Fitting a nanobody to a DUF4397 protein

How does a binder grip a surface where aromatic and aliphatic side chains lie on strands, bordered by polar and charged loops? Covering a greasy group releases water, but covering a polar one is costly unless it finds a new partner. Our target is a DUF4397 domain-containing protein from Parapedobacter, and our binder is a 125-residue nanobody. Every structure and outcome here is predicted, and none rests on a binding measurement.

The target sequence: MKKLMLLMLGGAMVATSAVAKEPQTQTAAKPDETALNKAYDEKMDAAALANGTLWGISNLSVGVYITAINTSTSQTYNLVVPANSTGAPSVSLPTGTYDISVSTSSVFANIYISDDDDSYTVNNVYYHTFYNITISNIAATVVAVSYP

The starting nanobody: QVQLQESGGGLVQAGGSLRLSCAASGHTSSIKATGWFRQAPGKEREFVGAIIWRVGVTSYADSVKDRFTISRDNAKNTVYLEMNNLKPEDTAVYYCAAMTKFTGRFSNPDAYDYWGQGTQVTVSS

Predicted starting complex, target first:
């Protein structure tokens, strides 16, 4: 199924704004397009391939706050994992290299991060920054948090 | 190559409990997460829950949270699904699956590279 991006008229300006805020709904099918929309679809396909996914998953009874800052552009993306979450909320963000900070609401925790190639765990912290983490379009970058 | 084998299925009365096992063998160092799925006759395969191996963090479908618990025994390369307060609607074939890269959501069967053959759970009223 071809992913039909949100209507991002205005070229680069619209694409940057919509991508930075996260596309909502993740999954709903979009209407068909005309032949003139073929070029538009190819631009949207390129933008989709230029994005990766960051997810958060937590077994803590407090909120977990994740901030990803692109090391080249300084663009910032935020992801909140609510207290007592049983899901895995996510944000879409451009592929690239990021510094990713994780705050566990002053509760000591073990924090795991995995990207395409590597994974890291830090133990018994309530705040940590992982430097130079890859956001790719091959696999999601995952932050997972548990009690020590 | 990874091989998965479920066990522990059977017949249980409503309100009862059952523990399923998913034993992994082969190249188990490649496994990042195990998911549990179930499929009742005539229905699509439904996500139950998942566990990330290295850190033990779990995620559950809303329909089973508070009743089901997923855990892992590192020494045995085995993941468990403990099912409590079982209901007739929990009747299904239960499958475990392994994800070696986070290529999709835990709830998406297509993100899982390896699958077990399934074990039947039947909950009588």
């Amino acid at each position: 199924m071809k992913k039909l991006m949100l209507l991002m008229l205005g070229g680069a300006m619209v694409a940057t704004s919509a991508v930075a805020k996260e596309p909502q709904t993740q999954t709903a099918a979009k209407p068909d397009e005309t032949a003139l929309n073929k070029a538009y679809d190819e631009k949207m396909d390129a933008a989709a391939l230029a994005n990766g996914t960051l997810w958060g998953i937590s077994n803590l009874s407090v909120g977990v706050y994740i901030t990803a800052i692109n090391t080249s552009t300084s663009q910032t993306y935020n992801l909140v994992v609510p207290a007592n979450s049983t899901g895995a909320p996510s944000v879409s963000l451009p592929t690239g290299t990021y510094d990713i900070s994780v705050s566990t609401s002053s509760v000591f925790a073990n924090i795991y991060i995995s990207d395409d190639d590597d994974s890291y765990t830090v133990n018994n912290v309530y705040y940590h920054t992982f430097y130079n983490i890859t956001i790719s379009n091959i696999a999601a970058t995952v932050v997972a948090v548990s009690y020590p | 190559q990874v091989q998965l084998q479920e066990s522990g299925g059977g017949l249980v009365q409503a309100g009862g409990s059952l523990r399923l096992s998913c034993a992994a063998s082969g190249h188990t160092s490649s496994i990042k997460a195990t998911g549990w799925f179930r499929q009742a006759p005539g229905k699509e395969r439904e996500f139950v829950g998942a566990i990330i191996w290295r850190v033990g963090v779990t995620s559950y479908a809303d329909s089973v949270k508070d009743r089901f618990t997923i855990s892992r025994d590192n020494a045995k390369n085995t993941v468990y699904l403990e099912m409590n307060n079982l209901k007739p609607e929990d009747t299904a074939v239960y499958y475990c699956a392994a994800m070696t890269k986070f290529t999709g959501r835990f709830s998406n069967p297509d993100a899982y590279d390896y699958w077990g053959q399934g074990t039947q759970v039947t909950v009588s009223s």

Numbering runs sequentially along each chain, following no antibody scheme. Every swap is made in the nanobody, on the best design so far, which we call the incumbent.

1. We begin with R54L and V57F in CDR2. R54 lies against target Y112 and hydrogen-bonds to S119, while V57 touches target I57, A144, V145 and S146. Does predicted binding drop? Yes, steeply, and no reliable bound arrangement emerges. A lost hydrogen bond or an oversized ring could be responsible, but the pair cannot tell us which.

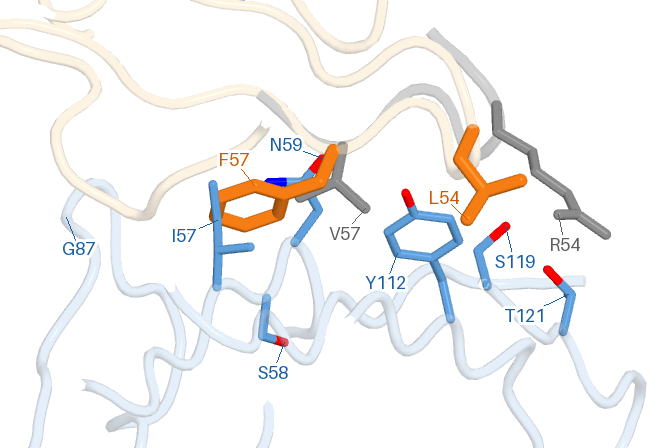
R54L and V57F overlaid on the earlier pose near target I57, Y112 and S119, with old side chains gray, new ones orange and target residues blue. The close-ups each come from a single predicted structure, whose polar contacts are dashed; the discussion ignores those that don't recur across predictions.

2. In CDR3, G104 grazes target W55, while R105 rests on it and hydrogen-bonds to target S90 and the A88 backbone. How is a variant with G104T and R105K expected to bind? More weakly than the incumbent. Threonine still only grazes W55, and lysine keeps that contact without either hydrogen bond. Their loss may outweigh new packing on target S58 and A139, though replacing a flexible glycine could also matter.

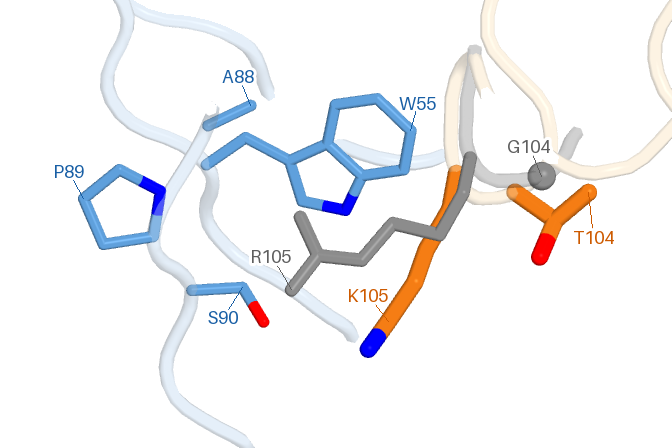
G104T and R105K beside target W55, A88 and S90.

3. I52 in CDR2 leans on target Y112. Is I52F predicted to be better, worse or a tie? Far worse. Phenylalanine still meets Y112, but the nanobody shifts, and its K32, V57 and F102 all lose contacts. The larger side chain seems to push the other anchors out of place.

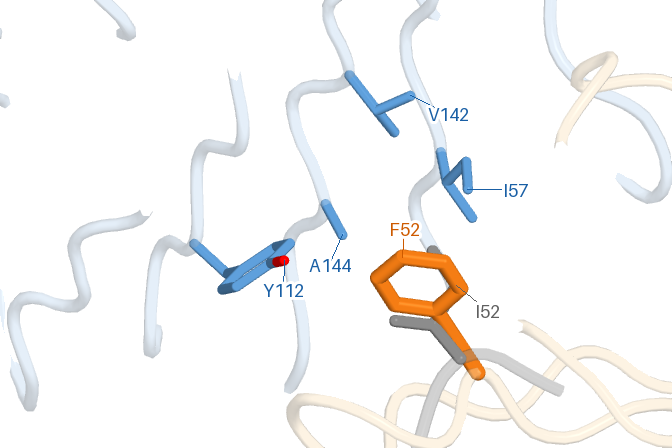
I52F among target I57, Y112, V142 and A144.

4. F102 in CDR3 nestles against target W55, S114 and V142, and shares a backbone hydrogen bond with A140. Is F102M a gain, a loss or neutral for computed binding? A large loss, with no dependable placement of the nanobody. Methionine is hydrophobic too, so the shape and rigidity of the ring probably count.

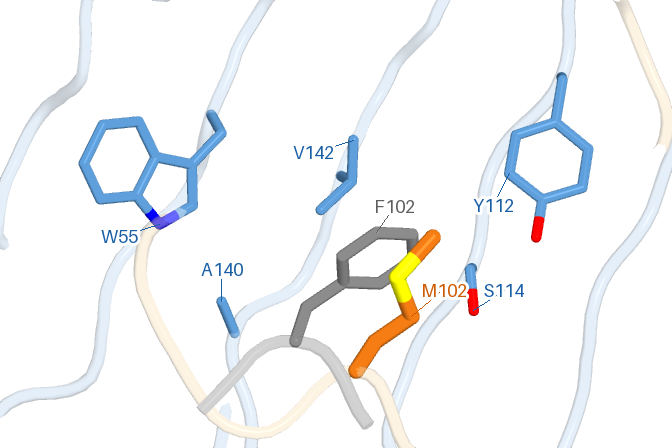
F102M near target W55, S114, A140 and V142.

5. Now take T58H with R105F. T58 in CDR2 hydrogen-bonds to target N59, and R105 contacts target W55, A88 and S90. How does predicted affinity compare? The variant outperforms the incumbent, and both swaps carry forward. H58 keeps the backbone bond to N59 and packs against it, F105 covers W55 and A88, and binder K32 gains a bond to the target D115 backbone. Aromatic packing may repay arginine's lost hydrogen bonds, but neither swap can be credited alone.

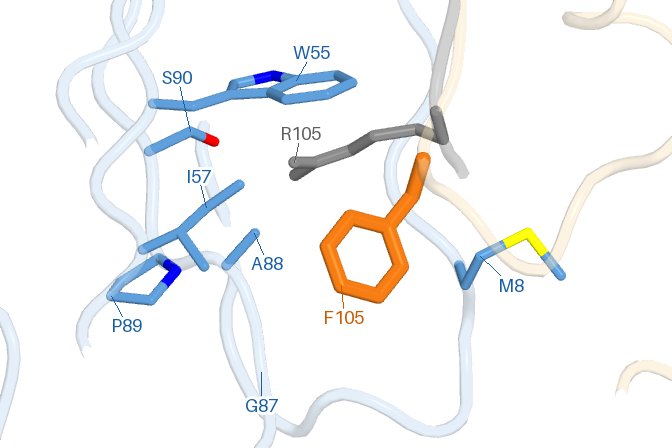
R105F beside target W55, A88 and S90.

6. In this incumbent, F102 touches target W55, Y112, S114 and V142. Does modelled binding fall with F102Y? Yes, sharply. Tyrosine hydrogen-bonds to Y112 and keeps the backbone bond to target A140, but it leaves W55, and binder K32 loses its D115 bond. Accommodating the hydroxyl apparently moves the ring from its favored seat.

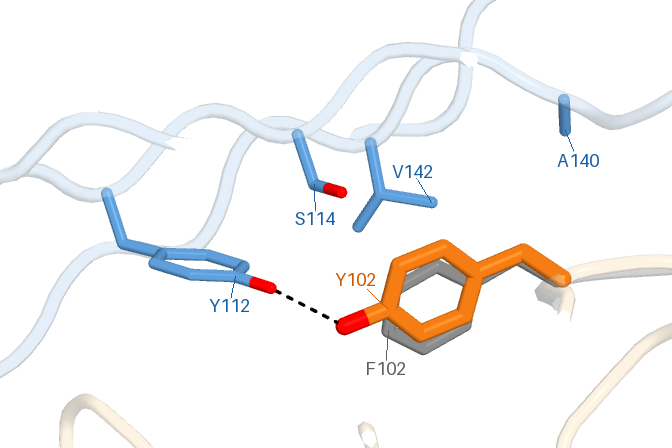
F102Y near target Y112, S114, A140 and V142, with the old binder overlaid on the new pose.

7. V55 in CDR2 touches target N110 and Y112, and its backbone bonds to S146. F106 in CDR3 rests on target I57. How should V55N with F106L bind? Much more weakly, by prediction, and no trustworthy complex results. Added polarity at one position and a smaller side chain at the other could each erode hydrophobic packing.

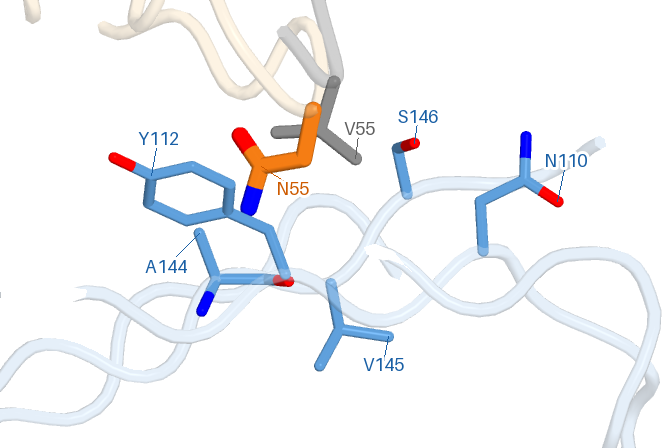
V55N overlaid on the earlier pose near target N110, Y112 and S146.

8. V55I changes that same valine, while S107R changes a CDR3 serine with no lasting target contact. Does the pair come out better, worse or tied? About tied in predicted binding, so the incumbent stays. I55 adds target I111 and A144 but loses the S146 bond, and R107 forms a salt bridge with target E33. These gains and losses may simply cancel.

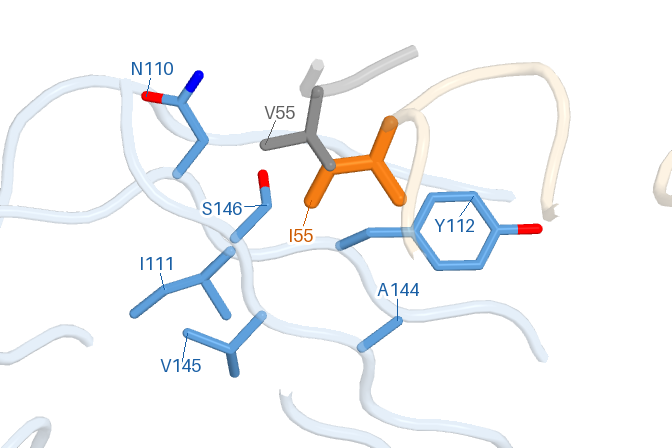
V55I beside target N110, I111, Y112 and A144.

9. K32 in CDR1 hydrogen-bonds to target S114 and the backbones of D115 and D116. Would you call K32H a gain, a loss or neutral? A heavy predicted loss, with no convincing docked position. Histidine is shorter and usually uncharged, and probably cannot replace lysine's amino group beside this acidic loop.

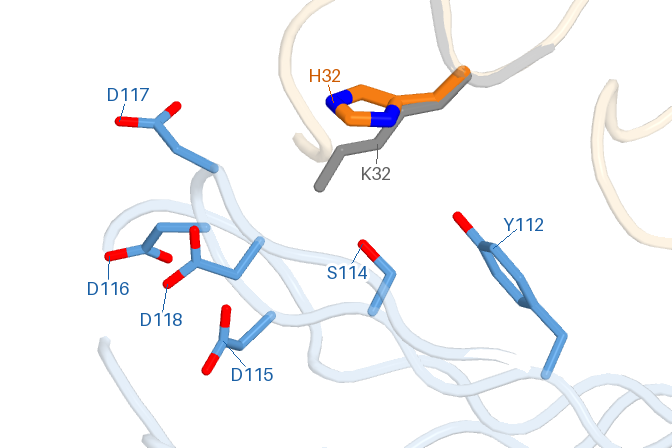
K32H overlaid on the earlier pose near target S114, D115 and D116.

10. F102A removes the ring that sits among target W55, Y112, S114 and V142. Where does its expected affinity stand? Far short of the incumbent's, and the bound geometry is uncertain. A methyl group presumably leaves most of the ring's space empty.

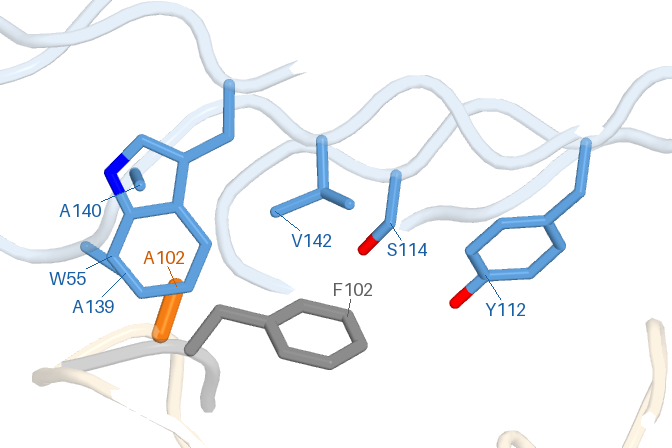
F102A overlaid on the earlier pose near target W55, Y112 and V142.

11. Binder V57 fits against target I57, A144, V145 and S146. Does V57I lower computed binding? Yes, it does. Isoleucine keeps those partners and reaches target N59, but neighboring H58 loses both its packing and its backbone bond there. The extra carbon seems to gain a contact at its neighbor's expense.

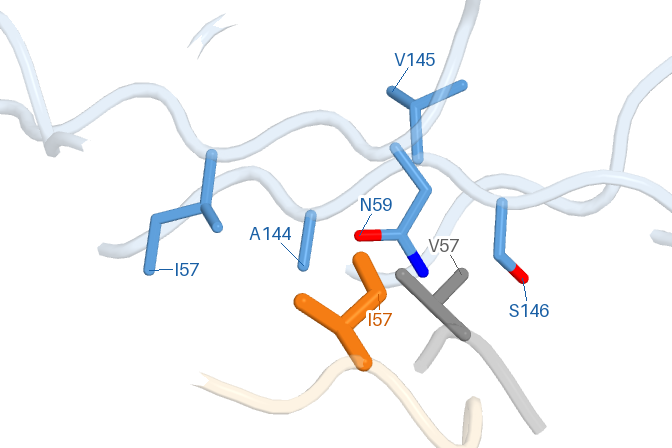
V57I among target I57, N59, A144 and S146.

12. K32L replaces the lysine bonded to target S114, D115 and D116 with a hydrocarbon. How is this variant predicted to bind? Far more weakly than the incumbent. The nanobody sits differently, with L32 merely brushing target N59 and S146. Leucine's side chain cannot donate hydrogen bonds, which suggests that lysine's bonds help orient the binder.

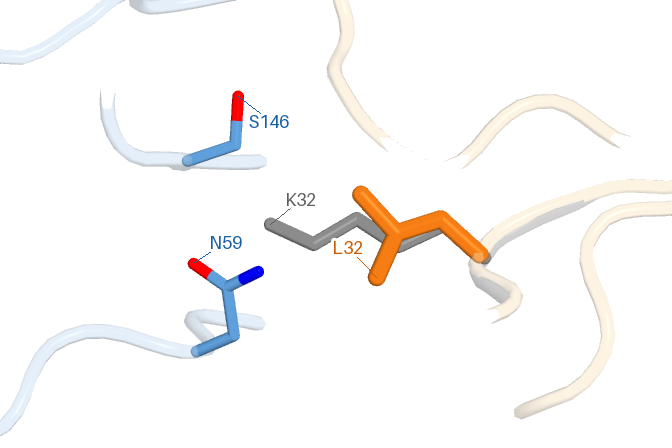
K32L near target N59 and S146, with the old binder overlaid on the new pose.

13. Consider R54H with V55L. Both old residues touch target Y112, with R54 also bonding to S119 and V55 contacting N110 and S146. Is the prediction better, worse or even? Worse. H54 bonds to target T121 instead of S119, and L55 gains I111 but loses S146. Nearby contacts reshuffle, with binder I52 leaving Y112 and K32 losing its D115 bond. The replacements appear to be worth less than the originals.

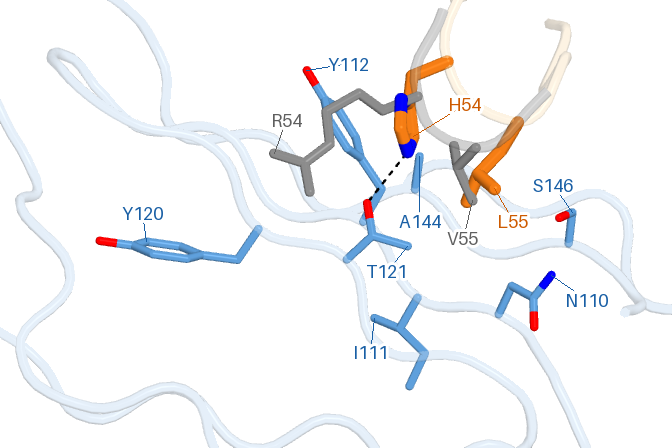
R54H and V55L beside target N110, I111, Y112 and T121.

14. S59 in CDR2 only skims target T86. Is S59Y a gain, a loss or neutral? A predicted gain, and it joins the incumbent. Tyrosine lies against target G87, and binder V57 picks up target N59. Glycine leaves its backbone exposed, plausibly offering a flat surface that a ring can cover and serine cannot reach.

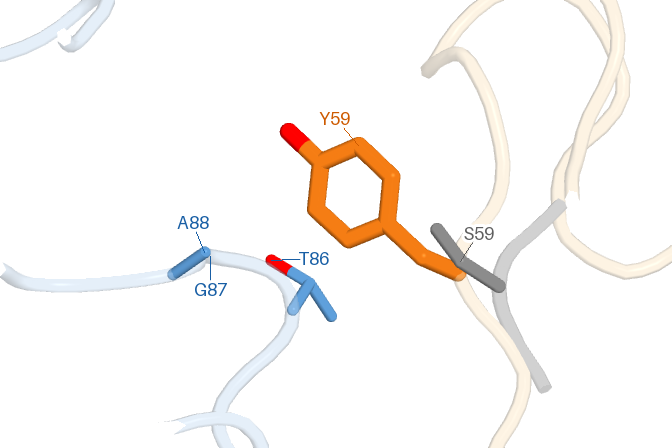
S59Y alongside target T86, G87 and A88.

15. F106 now touches target W55 and I57. How does F106W compare in modelled affinity? It falls far short of the incumbent. Yet tryptophan keeps both partners and adds target A88 and V142, while binder Y59 gains contacts with T86. The contacts do not explain this result.

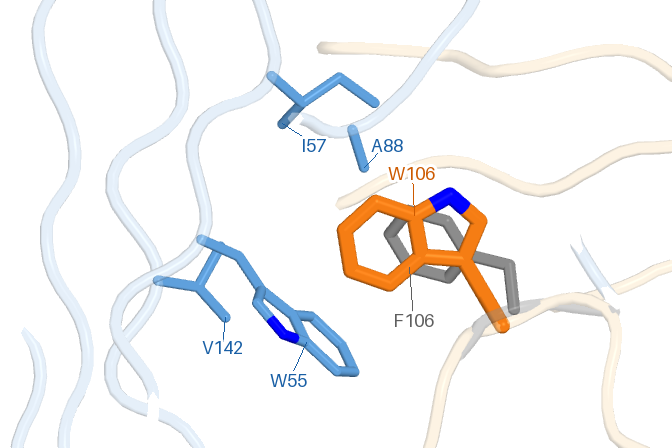
F106W near target W55, I57, A88 and V142, with the old binder overlaid on the new pose.

16. F102R puts a charge where the ring meets target W55, Y112, S114 and V142. Does expected binding drop? Yes, a long way. Arginine makes only glancing contact with target D116 and A139, and binder K32 loses its hydrogen bonds. The charged group probably avoids the hydrophobic seat and disturbs the lysine's site nearby.

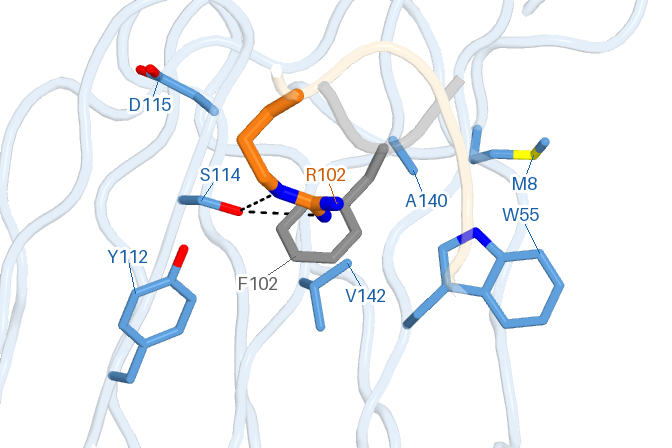
F102R among target W55, Y112, S114 and V142.

17. R54 holds target Y112 and S119, and F105 covers target W55 and A88. How is R54P with F105Y predicted to bind? Much more weakly than the incumbent. Y105 keeps the same partners, while P54 retains Y112 without the S119 bonds, and binder K32, V55 and V57 also lose contacts. Proline may distort CDR2, though we cannot clear the tyrosine of blame.

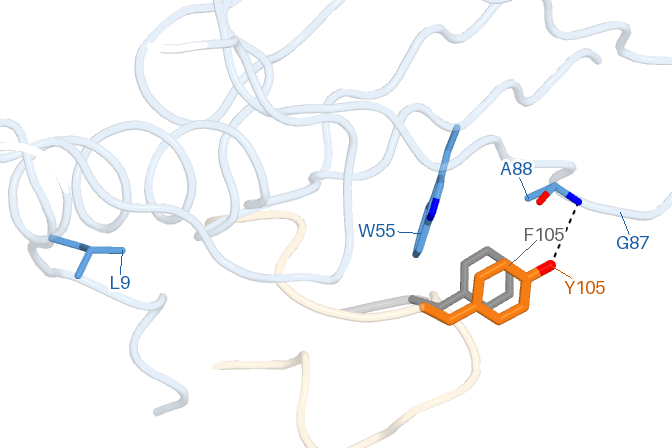
F105Y beside target W55, G87 and A88.

18. S107 still has no regular partner on the target. Is S107D better, worse or a tie? Better in predicted binding, and it is kept. Aspartate forms a salt bridge with target K30, despite lying near the like-charged E33. Binder F105 gains contacts with both, and N108 bonds to E33, while F106 leaves target W55. The bridge may help draw this target loop against CDR3.

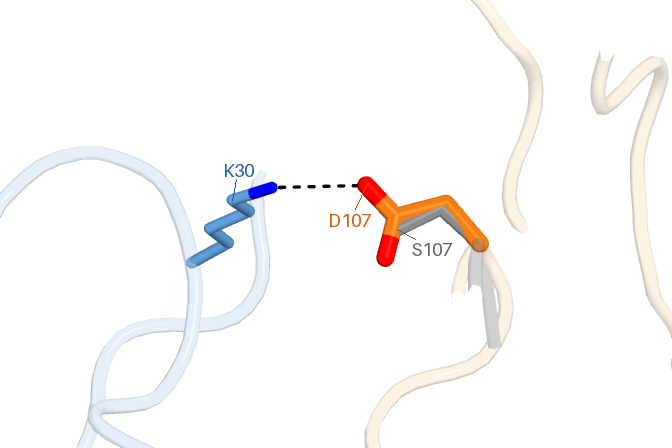
S107D near target K30, with the old binder overlaid on the new pose.

The best design overall carries T58H, S59Y, R105F and S107D. It is predicted to bind far better than the starting nanobody, through a confidently modelled interface.

Its sequence: QVQLQESGGGLVQAGGSLRLSCAASGHTSSIKATGWFRQAPGKEREFVGAIIWRVGVHYYADSVKDRFTISRDNAKNTVYLEMNNLKPEDTAVYYCAAMTKFTGFFDNPDAYDYWGQGTQVTVSS

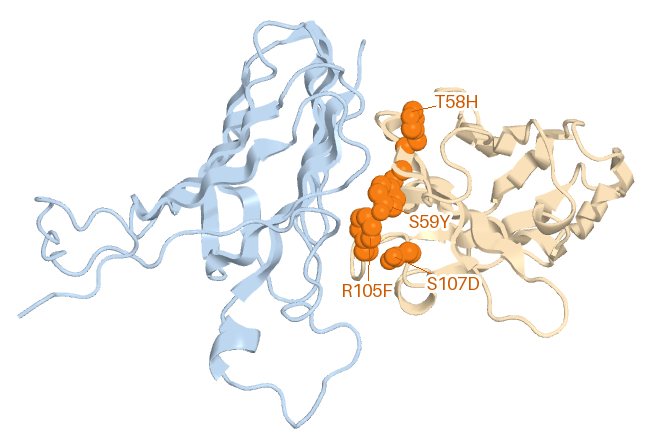
The final complex, with the target pale blue, the binder pale orange and side chains that differ from the start as orange spheres.

So what does this target want? The predictions favor phenylalanine at binder position 102, seated among target W55, Y112 and V142, and lysine at 32, donating hydrogen bonds to target S114 and the adjoining acidic loop. Along the strands they favor compact aliphatic side chains, with isoleucine at 52 and valine at 57. Valine or isoleucine at 55 and arginine at 54 also look suitable, though that evidence comes from paired swaps.

Around this core, the predictions favor tyrosine at binder 59 against target G87, histidine at 58 together with phenylalanine at 105, and aspartate at 107 facing target K30. They argue against extra bulk at binder 52, 57 or 106, against giving up lysine at 32, and against even an added hydroxyl at 102. A new contact appears most useful when it leaves the existing anchors in place.